# Reading an antibody interface with a YecA family protein

The starting design is an antibody Fv that sits against a YecA family protein from a Xanthomonadales bacterium, with both chains touching helices and loops.

Target (possibly a single domain): MIPYKPFAQQLKDNNVIATPAELHGHASGMLVVNHDMEVSHWIKLILEDYCFEGSNQSKLIPVLTALFDFAKDKLTADNYTFNLLLPADDNELSYRLEALSTWCSIFLTGMAYAGLKSDKNMHNDAHEFILDLEKIAKVDTMSGDSQGEEADFVELVEYVKAGTILLYQEFVQS

Starting Fv: VH: EVQLQQSGPELVKPGASVKMSCKASGYTGYSPLDHWVKQKPGQGLEWIGYIYPSNGKYKYNEKFKGKATLTSDKSSSTAYMELSSLTSEDSAVYYCARFDKKDYWGQGTLVTVSA VL: DIVMTQSPATLSVTPGDRVSLSCRASQSILLFFHWYRQKSHESPRLLIKYADTLESGIPSRFSGSGSGSDFTLSINSVEPEDVGVYYCQNHLRRRKTFGSGTKLEIK

This is the structural model for those sequences.
Amino acid sequence: MIPYKPFAQQLKDNNVIATPAELHGHASGMLVVNHDMEVSHWIKLILEDYCFEGSNQSKLIPVLTALFDFAKDKLTADNYTFNLLLPADDNELSYRLEALSTWCSIFLTGMAYAGLKSDKNMHNDAHEFILDLEKIAKVDTMSGDSQGEEADFVELVEYVKAGTILLYQEFVQS
Amino acid sequence: EVQLQQSGPELVKPGASVKMSCKASGYTGYSPLDHWVKQKPGQGLEWIGYIYPSNGKYKYNEKFKGKATLTSDKSSSTAYMELSSLTSEDSAVYYCARFDKKDYWGQGTLVTVSA
Amino acid sequence: DIVMTQSPATLSVTPGDRVSLSCRASQSILLFFHWYRQKSHESPRLLIKYADTLESGIPSRFSGSGSGSDFTLSINSVEPEDVGVYYCQNHLRRRKTFGSGTKLEIK
Repeated sequence: MIPYKPFAQQLKDNNVIATPAELHGHASGMLVVNHDMEVSHWIKLILEDYCFEGSNQSKLIPVLTALFDFAKDKLTADNYTFNLLLPADDNELSYRLEALSTWCSIFLTGMAYAGLKSDKNMHNDAHEFILDLEKIAKVDTMSGDSQGEEADFVELVEYVKAGTILLYQEFVQS
Repeated sequence: EVQLQQSGPELVKPGASVKMSCKASGYTGYSPLDHWVKQKPGQGLEWIGYIYPSNGKYKYNEKFKGKATLTSDKSSSTAYMELSSLTSEDSAVYYCARFDKKDYWGQGTLVTVSA
Repeated sequence: DIVMTQSPATLSVTPGDRVSLSCRASQSILLFFHWYRQKSHESPRLLIKYADTLESGIPSRFSGSGSGSDFTLSINSVEPEDVGVYYCQNHLRRRKTFGSGTKLEIK
């Protein structure tokens, strides 16, 4: 398990403006669509969009590689150990909900980068999950409309976890 | 509610520089991106770049590197764009905008480069 | 950069016509796609966000469809105030790209 807060600090120290949830979501979205995605291709995309002047790319590349490989290992494992990389449960619910919304939005972004097309070649459950991801990605916690219960949050996280595994299995069969 | 107020029109000579401003009000606690967009008369929208007003980090469209310089003043919630070595090709309306879950556009700053 | 290709460049119509404007992205961008309208001497105005979601205050005669790389803006019954230039926008990345625009005019 990657510790969220230390990893976030490592990104900040290397002038990466992205959260661990964003990077994990991005990698997971690409890997779900293309399980053979080369880590170097993903890293190039991350460096281009999320890394700014003053970053030490030689230090940053091993860190990004480790995250990508972690996501790939969990998605490909036949033991259902994949989990979303989110802030720990001792954080405020609104902060964790924002991280989940961001994870879902960037997961969709990663799927697009990996070449997911909008044609209807997937089972209804996979298609329905993508529609639900879109709804979760649109949640605006800054407006205060996102007040919910801890139990509802946990159920939503488990839904996204199960749906991600479903999508992976859908696209591996191609 | 976020509102973007831009500085007034500029009439400038070729070779000069101009600096325009975009002041945000209603800013929340997160760090939205301030985008800049060029529109020549009768033409389309051209993305110049963005800046994070809170920390000054930026990205440019390659076409505008060396032409545009983006800066910010965190204390006043104001973003700036300076255009250098002006030519007639720089005559345009320049917008600042925020493209997040909600869309906000400034009213535009007209720059006219005339000999 | 993701190139956004709009067609047609100009569309001349009669009030009451149903019209469709097209925009194609050079790669899939899923739902990360917006439509804007710009009237003369005004800033662009967001009409449709995330391909199909009407922005608050936009008349229901406007609709958006598409996902992936092919997107359509439809106006069910064009009204004279709908004249202007319509732009599509790629919203997938923090950097943005716009289409070249479709000018809608009344015959």

Numbering runs sequentially along each chain. All structures and binding outcomes here come from computation, with nothing measured.

Heavy CDR-H2 gathers around target Phe52, while heavy Lys101 reaches the loop carrying target Val139 and Asp140. Light Leu30, Phe32 and Leu92 lie along the target helix from Leu108 to Tyr113, and light Arg93 and Arg94 meet acidic side chains. Each step is compared with the current lead, initially this design.

## The acidic pair and the rim

Step 1 is light Y50F+R93L, and as a result predicted affinity falls sharply. In the lead, light Tyr50 rests against target Lys138, and light Arg93 forms salt bridges with target Glu48 and Asp49 and a hydrogen bond to Tyr113. Leucine can make none of those polar bonds, a plausible cause, but the variant has no reliable docked structure to inspect.

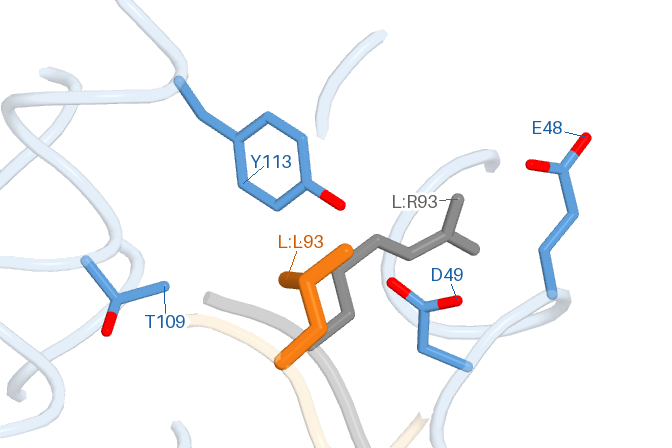
Light R93L near target Glu48, Asp49 and Tyr113, with the old side chain gray, the new one orange and the target blue. Only one of the repeated predictions is pictured each time, with dashes for its possible hydrogen bonds; the text goes by what most predictions agree on, which may be fewer bonds.

In step 2, according to the prediction, heavy K59A + light R93K makes the binder much worse at holding the target. Alanine cannot replace the hydrogen bonds from heavy Lys59 to the backbone of target Glu48 and Cys51. Lysine at light 93 keeps the charge but lacks arginine's broad, multi-donor tip. The placement is again uncertain, and either change could be responsible.

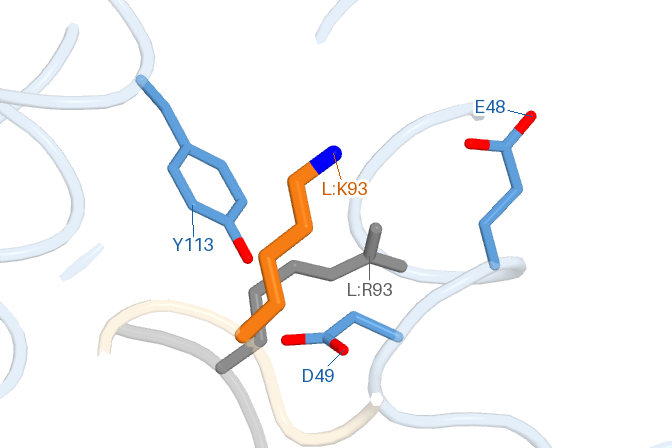
Light R93K beside target Glu48, Asp49 and Tyr113.

For step 3, heavy Y52N+K101R with light I29L+F32M, the binding outlook is likely negative. Heavy Arg101 gains salt bridges to target Glu98 and Asp140 but gives up a hydrogen bond to the Val139 backbone, and heavy Asn52 loses tyrosine's contact with target Ile17. The light substitutions keep their old neighbors. The new charge pairs apparently do not cover the losses.

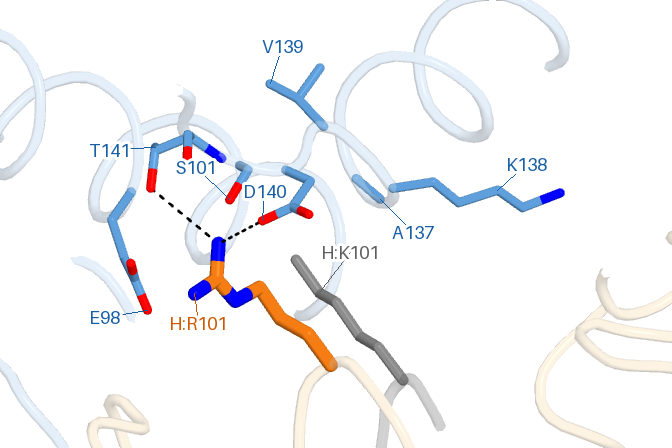
Heavy K101R among target Glu98, Val139 and Asp140.

According to the structural model, step 4, heavy Y30N+K57R+K59R with light L30D, greatly decreases binding. No dependable arrangement emerges. In the lead, light Leu30 covers target Leu108 and Ala112, an unwelcoming place for a carboxylate. The heavy substitutions also alter residues touching target Met142, Asn15 and Phe52, so there are several suspects.

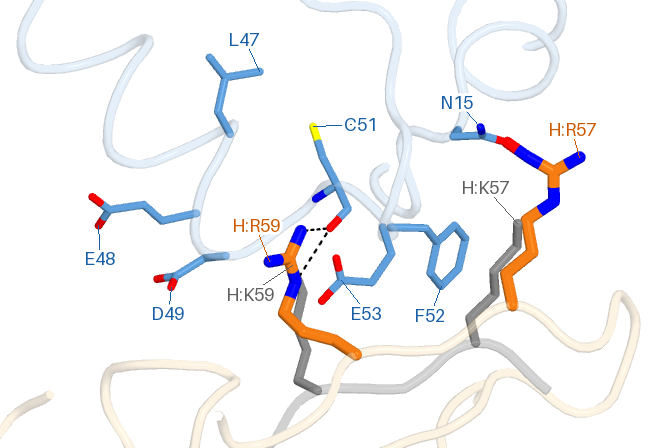
Heavy K59R and K57R near target Asn15, Glu48, Cys51 and Phe52.

## The central helix and its neighboring loops

Step 5 tries heavy Y58F + light F32L, and in silico its affinity is on par with the current lead. Heavy 58 only grazes target Phe52 with either ring. Light Leu32 keeps the contact with target Leu108 and adds Thr109, suggesting that an aliphatic side chain can serve here too. Neither substitution is kept.

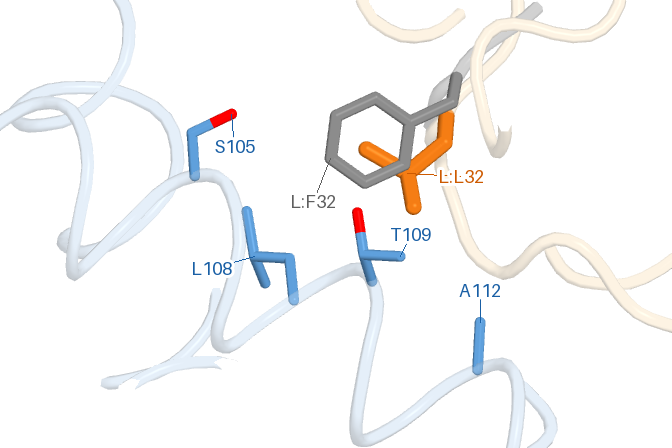
Light F32L against target Leu108 and Thr109.

In step 6, the light S28V+R93Y variant underperforms the lead in predicted binding. Light Val28 trades serine's hydrogen bond to the target Leu116 backbone for packing along Leu116, Lys117 and Ser118. Light Tyr93 still leans on target Tyr113 but loses both salt bridges, which may well be the greater cost.

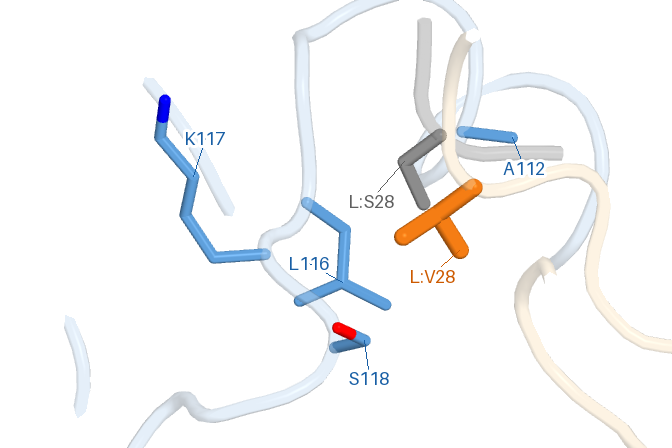
Light S28V beside target Leu116, Lys117 and Ser118.

As a result of step 7, heavy P32A+K57L with light F32K+R94L, computed affinity drops steeply. Heavy Leu57 loses the hydrogen bond to target Asn15. Light Leu94 touches target Ile17 and Tyr50 but forfeits arginine's bonds to Glu22 and the Ile17 backbone. Light Lys32 swaps nonpolar contact with target Leu108 for a hydrogen bond to Ser105. Heavy 32 makes no lasting contact either way, and the blame cannot be apportioned.

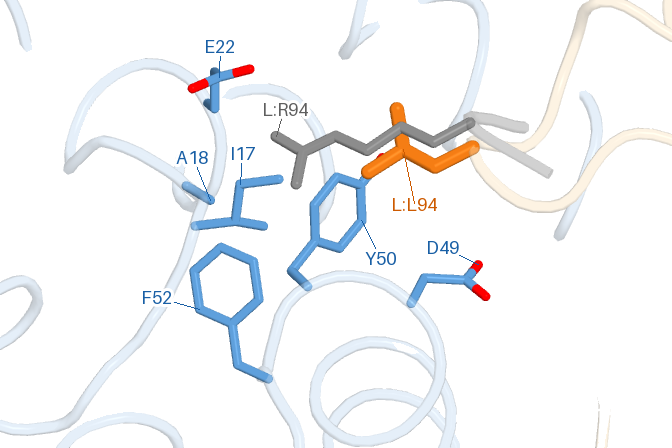
Light R94L near target Ile17, Glu22 and Tyr50.

Step 8, light S28G alone, is predicted to make the binder better at holding the target, and becomes the current lead. Glycine loses the hydrogen bond to target Leu116 and only brushes that loop, while heavy Lys101 gains a salt bridge to target Glu98. The local contacts do not explain the gain; perhaps glycine lets CDR-L1 settle more comfortably.

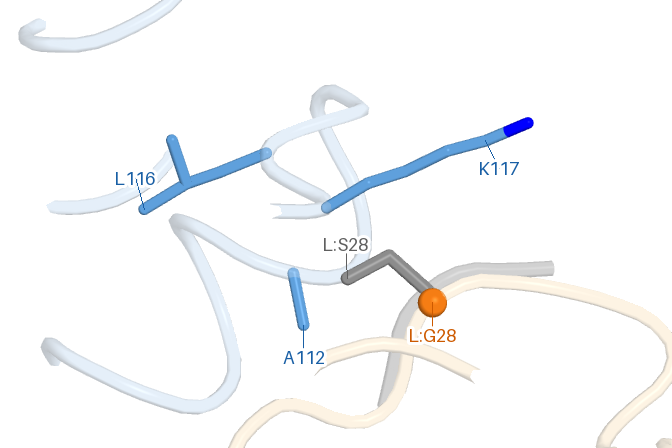
Light S28G next to target Ala112, Leu116 and Lys117.

The binding outlook for step 9, heavy Y50L+Y58N with light L30A+R94K, is likely strongly negative. Heavy Leu50 hardly reaches target Phe52, and heavy Asn58 loses a hydrogen bond to target Glu53. Light Ala30 lets go of target Leu108 and Leu116, and light Lys94 retains only the contact with target Tyr50. Shortening side chains seems to thin several patches at once.

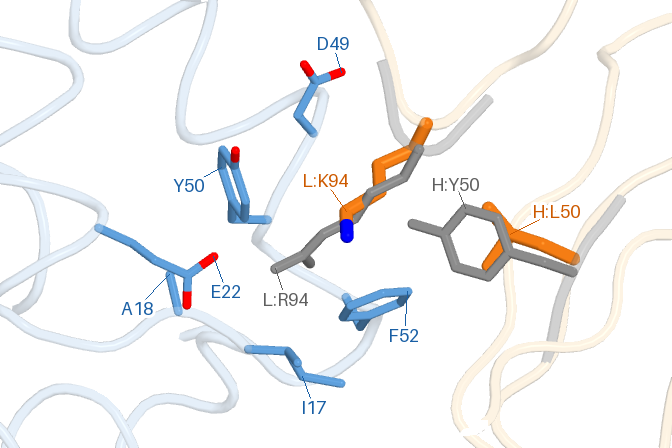
Light R94K and heavy Y50L around target Ile17, Glu22, Tyr50 and Phe52.

According to the structural model, step 10, light Y50R+L92Y, severely decreases binding and leaves no trustworthy complex. Arginine at light 50 would bring positive charge to target Lys138, and tyrosine might crowd the spot where light Leu92 meets target Thr109 and Ala112. Both explanations are conjecture.

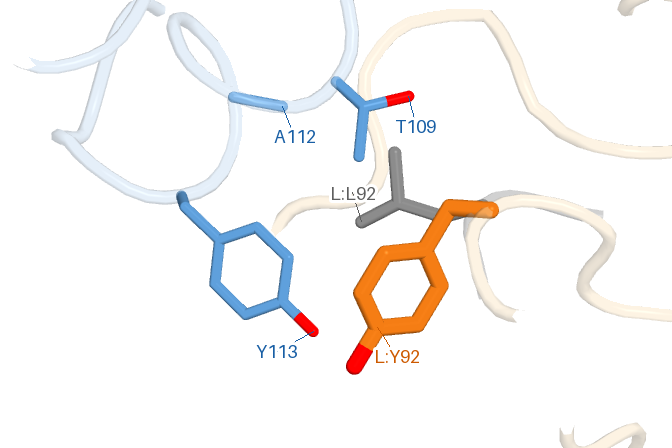
Light L92Y by target Thr109, Ala112 and Tyr113.

In silico, step 11, heavy S31D + light L31I, improves affinity over the lead and replaces it. Heavy 31 has no persistent target contact before or after, and light Ile31 rests on target Glu134 as leucine did. The contacts offer no clear reason for the gain, and neither substitution can take sole credit.

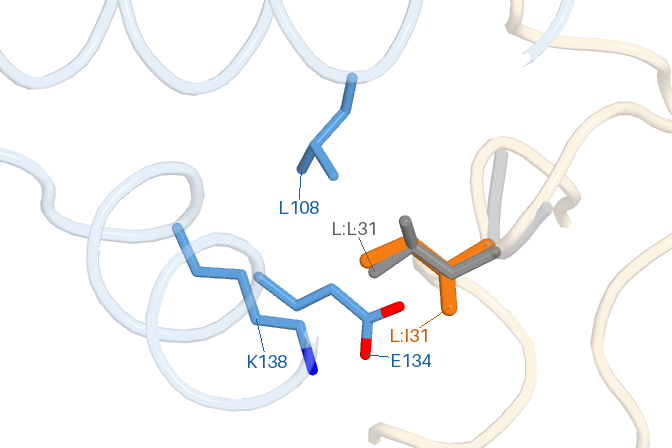
Light L31I near target Leu108, Glu134 and Lys138.

## Around target Phe52 and CDR-L3

In step 12, heavy Y50V falls far short of the lead in predicted binding. Tyrosine lies against target Phe52, whereas valine makes no stable target contact. Heavy Tyr52 and Lys57 also lose touch with target Ile17. This single substitution suggests that valine is too short to support the cluster.

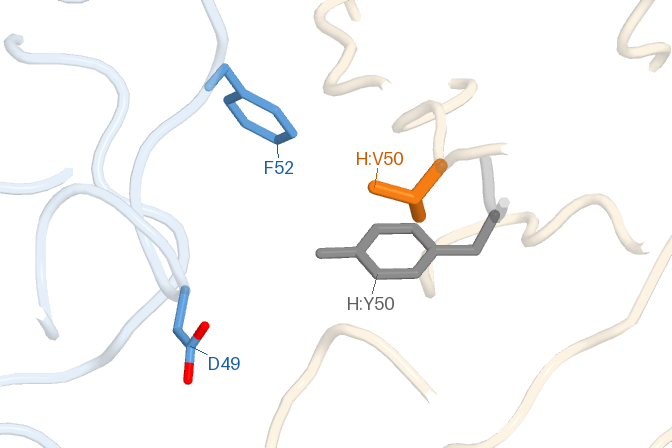
Heavy Y50V near target Asp49 and Phe52.

As a result of step 13, heavy Y27W+Y50F+Y52R with light R94P, predicted affinity increases, and all four are carried forward. The larger heavy Trp27 settles onto target Met142, which tyrosine only skimmed. Heavy Phe50 contacts both target Ile17 and Phe52, and heavy Arg52 stays on Phe52 while hydrogen bonding to the Ile17 backbone.

Light Pro94 gives up its predecessor's bond to that same backbone and the salt bridge to target Glu22, lying instead against target Asp49 and Tyr50. Heavy Arg52 may therefore be taking over one job of light Arg94, though no substitution is isolated.

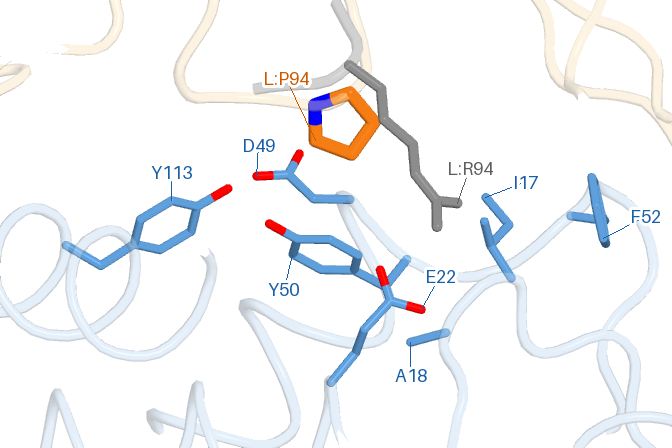
Light R94P among target Ile17, Glu22, Asp49 and Tyr50.

According to the prediction, step 14, heavy Y104L with light G28F+L92Y+P94Y, makes the binder worse at holding the target. Light Phe28 adds packing along target Leu116 to Ser118, and light Tyr92 and Tyr94 add hydrogen bonds to the target's Thr109 backbone and Glu22, respectively. However, light 92 loses target Tyr113, light Arg93 loses its salt bridge to target Glu48, and heavy 104 no longer grazes target Met142. The added bulk may disturb the existing fit.

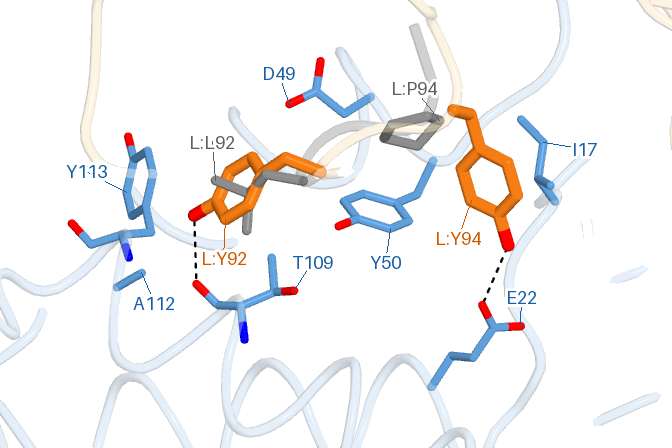
Light L92Y and P94Y near target Glu22, Tyr50, Thr109 and Tyr113.

Step 15, heavy K59N + light L92V, has a binding outlook that is likely very negative. Heavy Asn59 still bonds to the target Cys51 backbone but no longer to Glu48. Light Val92 holds target Thr109 and loses Ala112 and Tyr113. Both replacements appear too short to span their sites.

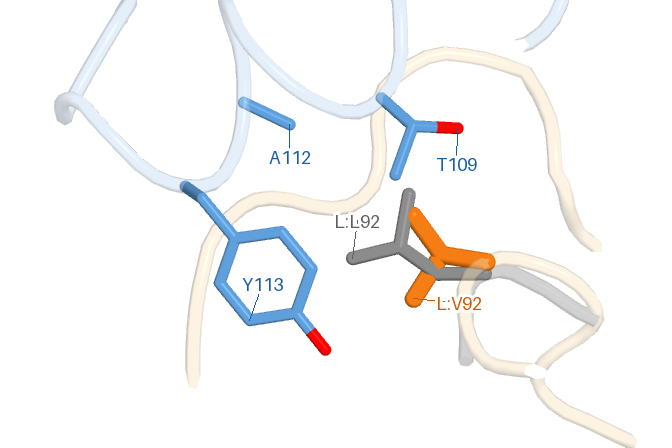
Light L92V beside target Thr109, Ala112 and Tyr113.

According to the structural model, step 16, heavy F50I, leaves binding about the same and is not kept. Isoleucine only brushes target Ile17 and Phe52, and heavy Arg52 loses its bond to the Ile17 backbone. This tolerance is surprising after valine. The extra carbon or the neighbors changed in step 13 may help, but the contacts do not settle it.

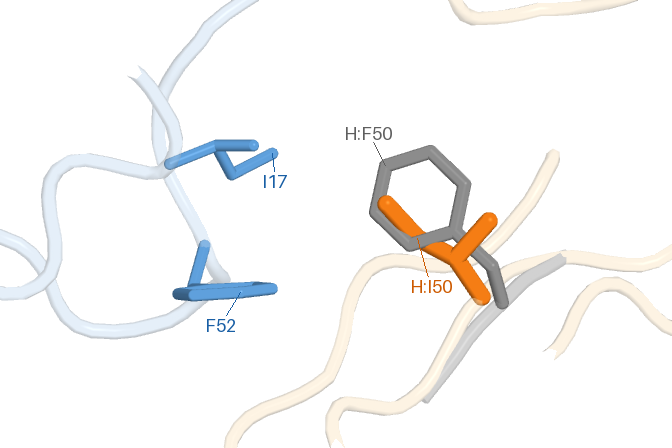
Heavy F50I near target Ile17 and Phe52.

## What this target wants

The best design comes from step 13 and carries heavy Y27W+S31D+Y50F+Y52R and light S28G+L31I+R94P. It is predicted to bind far better than the start, with a confidently modelled interface.

Final Fv: VH: EVQLQQSGPELVKPGASVKMSCKASGWTGYDPLDHWVKQKPGQGLEWIGFIRPSNGKYKYNEKFKGKATLTSDKSSSTAYMELSSLTSEDSAVYYCARFDKKDYWGQGTLVTVSA VL: DIVMTQSPATLSVTPGDRVSLSCRASQGILIFFHWYRQKSHESPRLLIKYADTLESGIPSRFSGSGSGSDFTLSINSVEPEDVGVYYCQNHLRPRKTFGSGTKLEIK

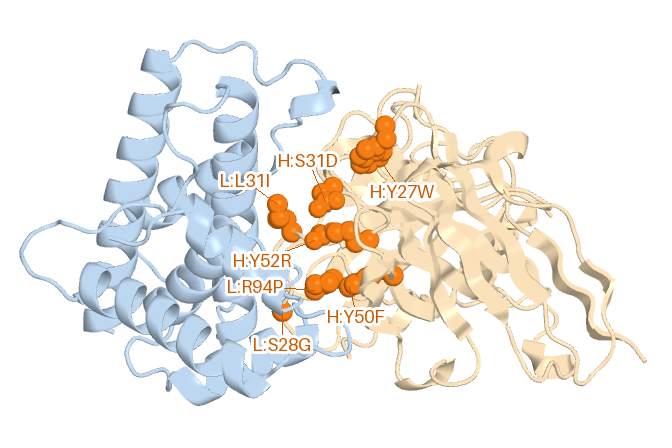
The whole final complex, with the target pale blue, the binder pale orange and side chains that differ from the start shown as orange spheres.

The predictions favor arginine at light 93 for target Glu48 and Asp49, and lysine at heavy 59 for the nearby backbone. They also favor leucines at light 30 and 92 and a nonpolar residue at light 32 along the helix bearing target Leu108 to Tyr113. Every variant altering light 30, 92 or 93 or heavy 59 fares worse, though always with other substitutions present.

Around target Ile17 and Phe52, the favored arrangement is a ring at heavy 50, with isoleucine tolerated in the final setting, and arginine at heavy 52 alongside proline at light 94. Glycine suits light 28. At the other end of the interface, the best design has heavy Trp27 on target Met142, heavy Lys101 bonding to the backbone at target Ala137 and Val139, and light Tyr50 against target Lys138.

The predictions argue against valine at heavy 50 and, less directly, against charge on the nonpolar helix face, bulk at light 28, and resizing the side chains at heavy 59 or light 92. Extra contacts alone are a poor guide, since several variants gain them and still lose predicted affinity.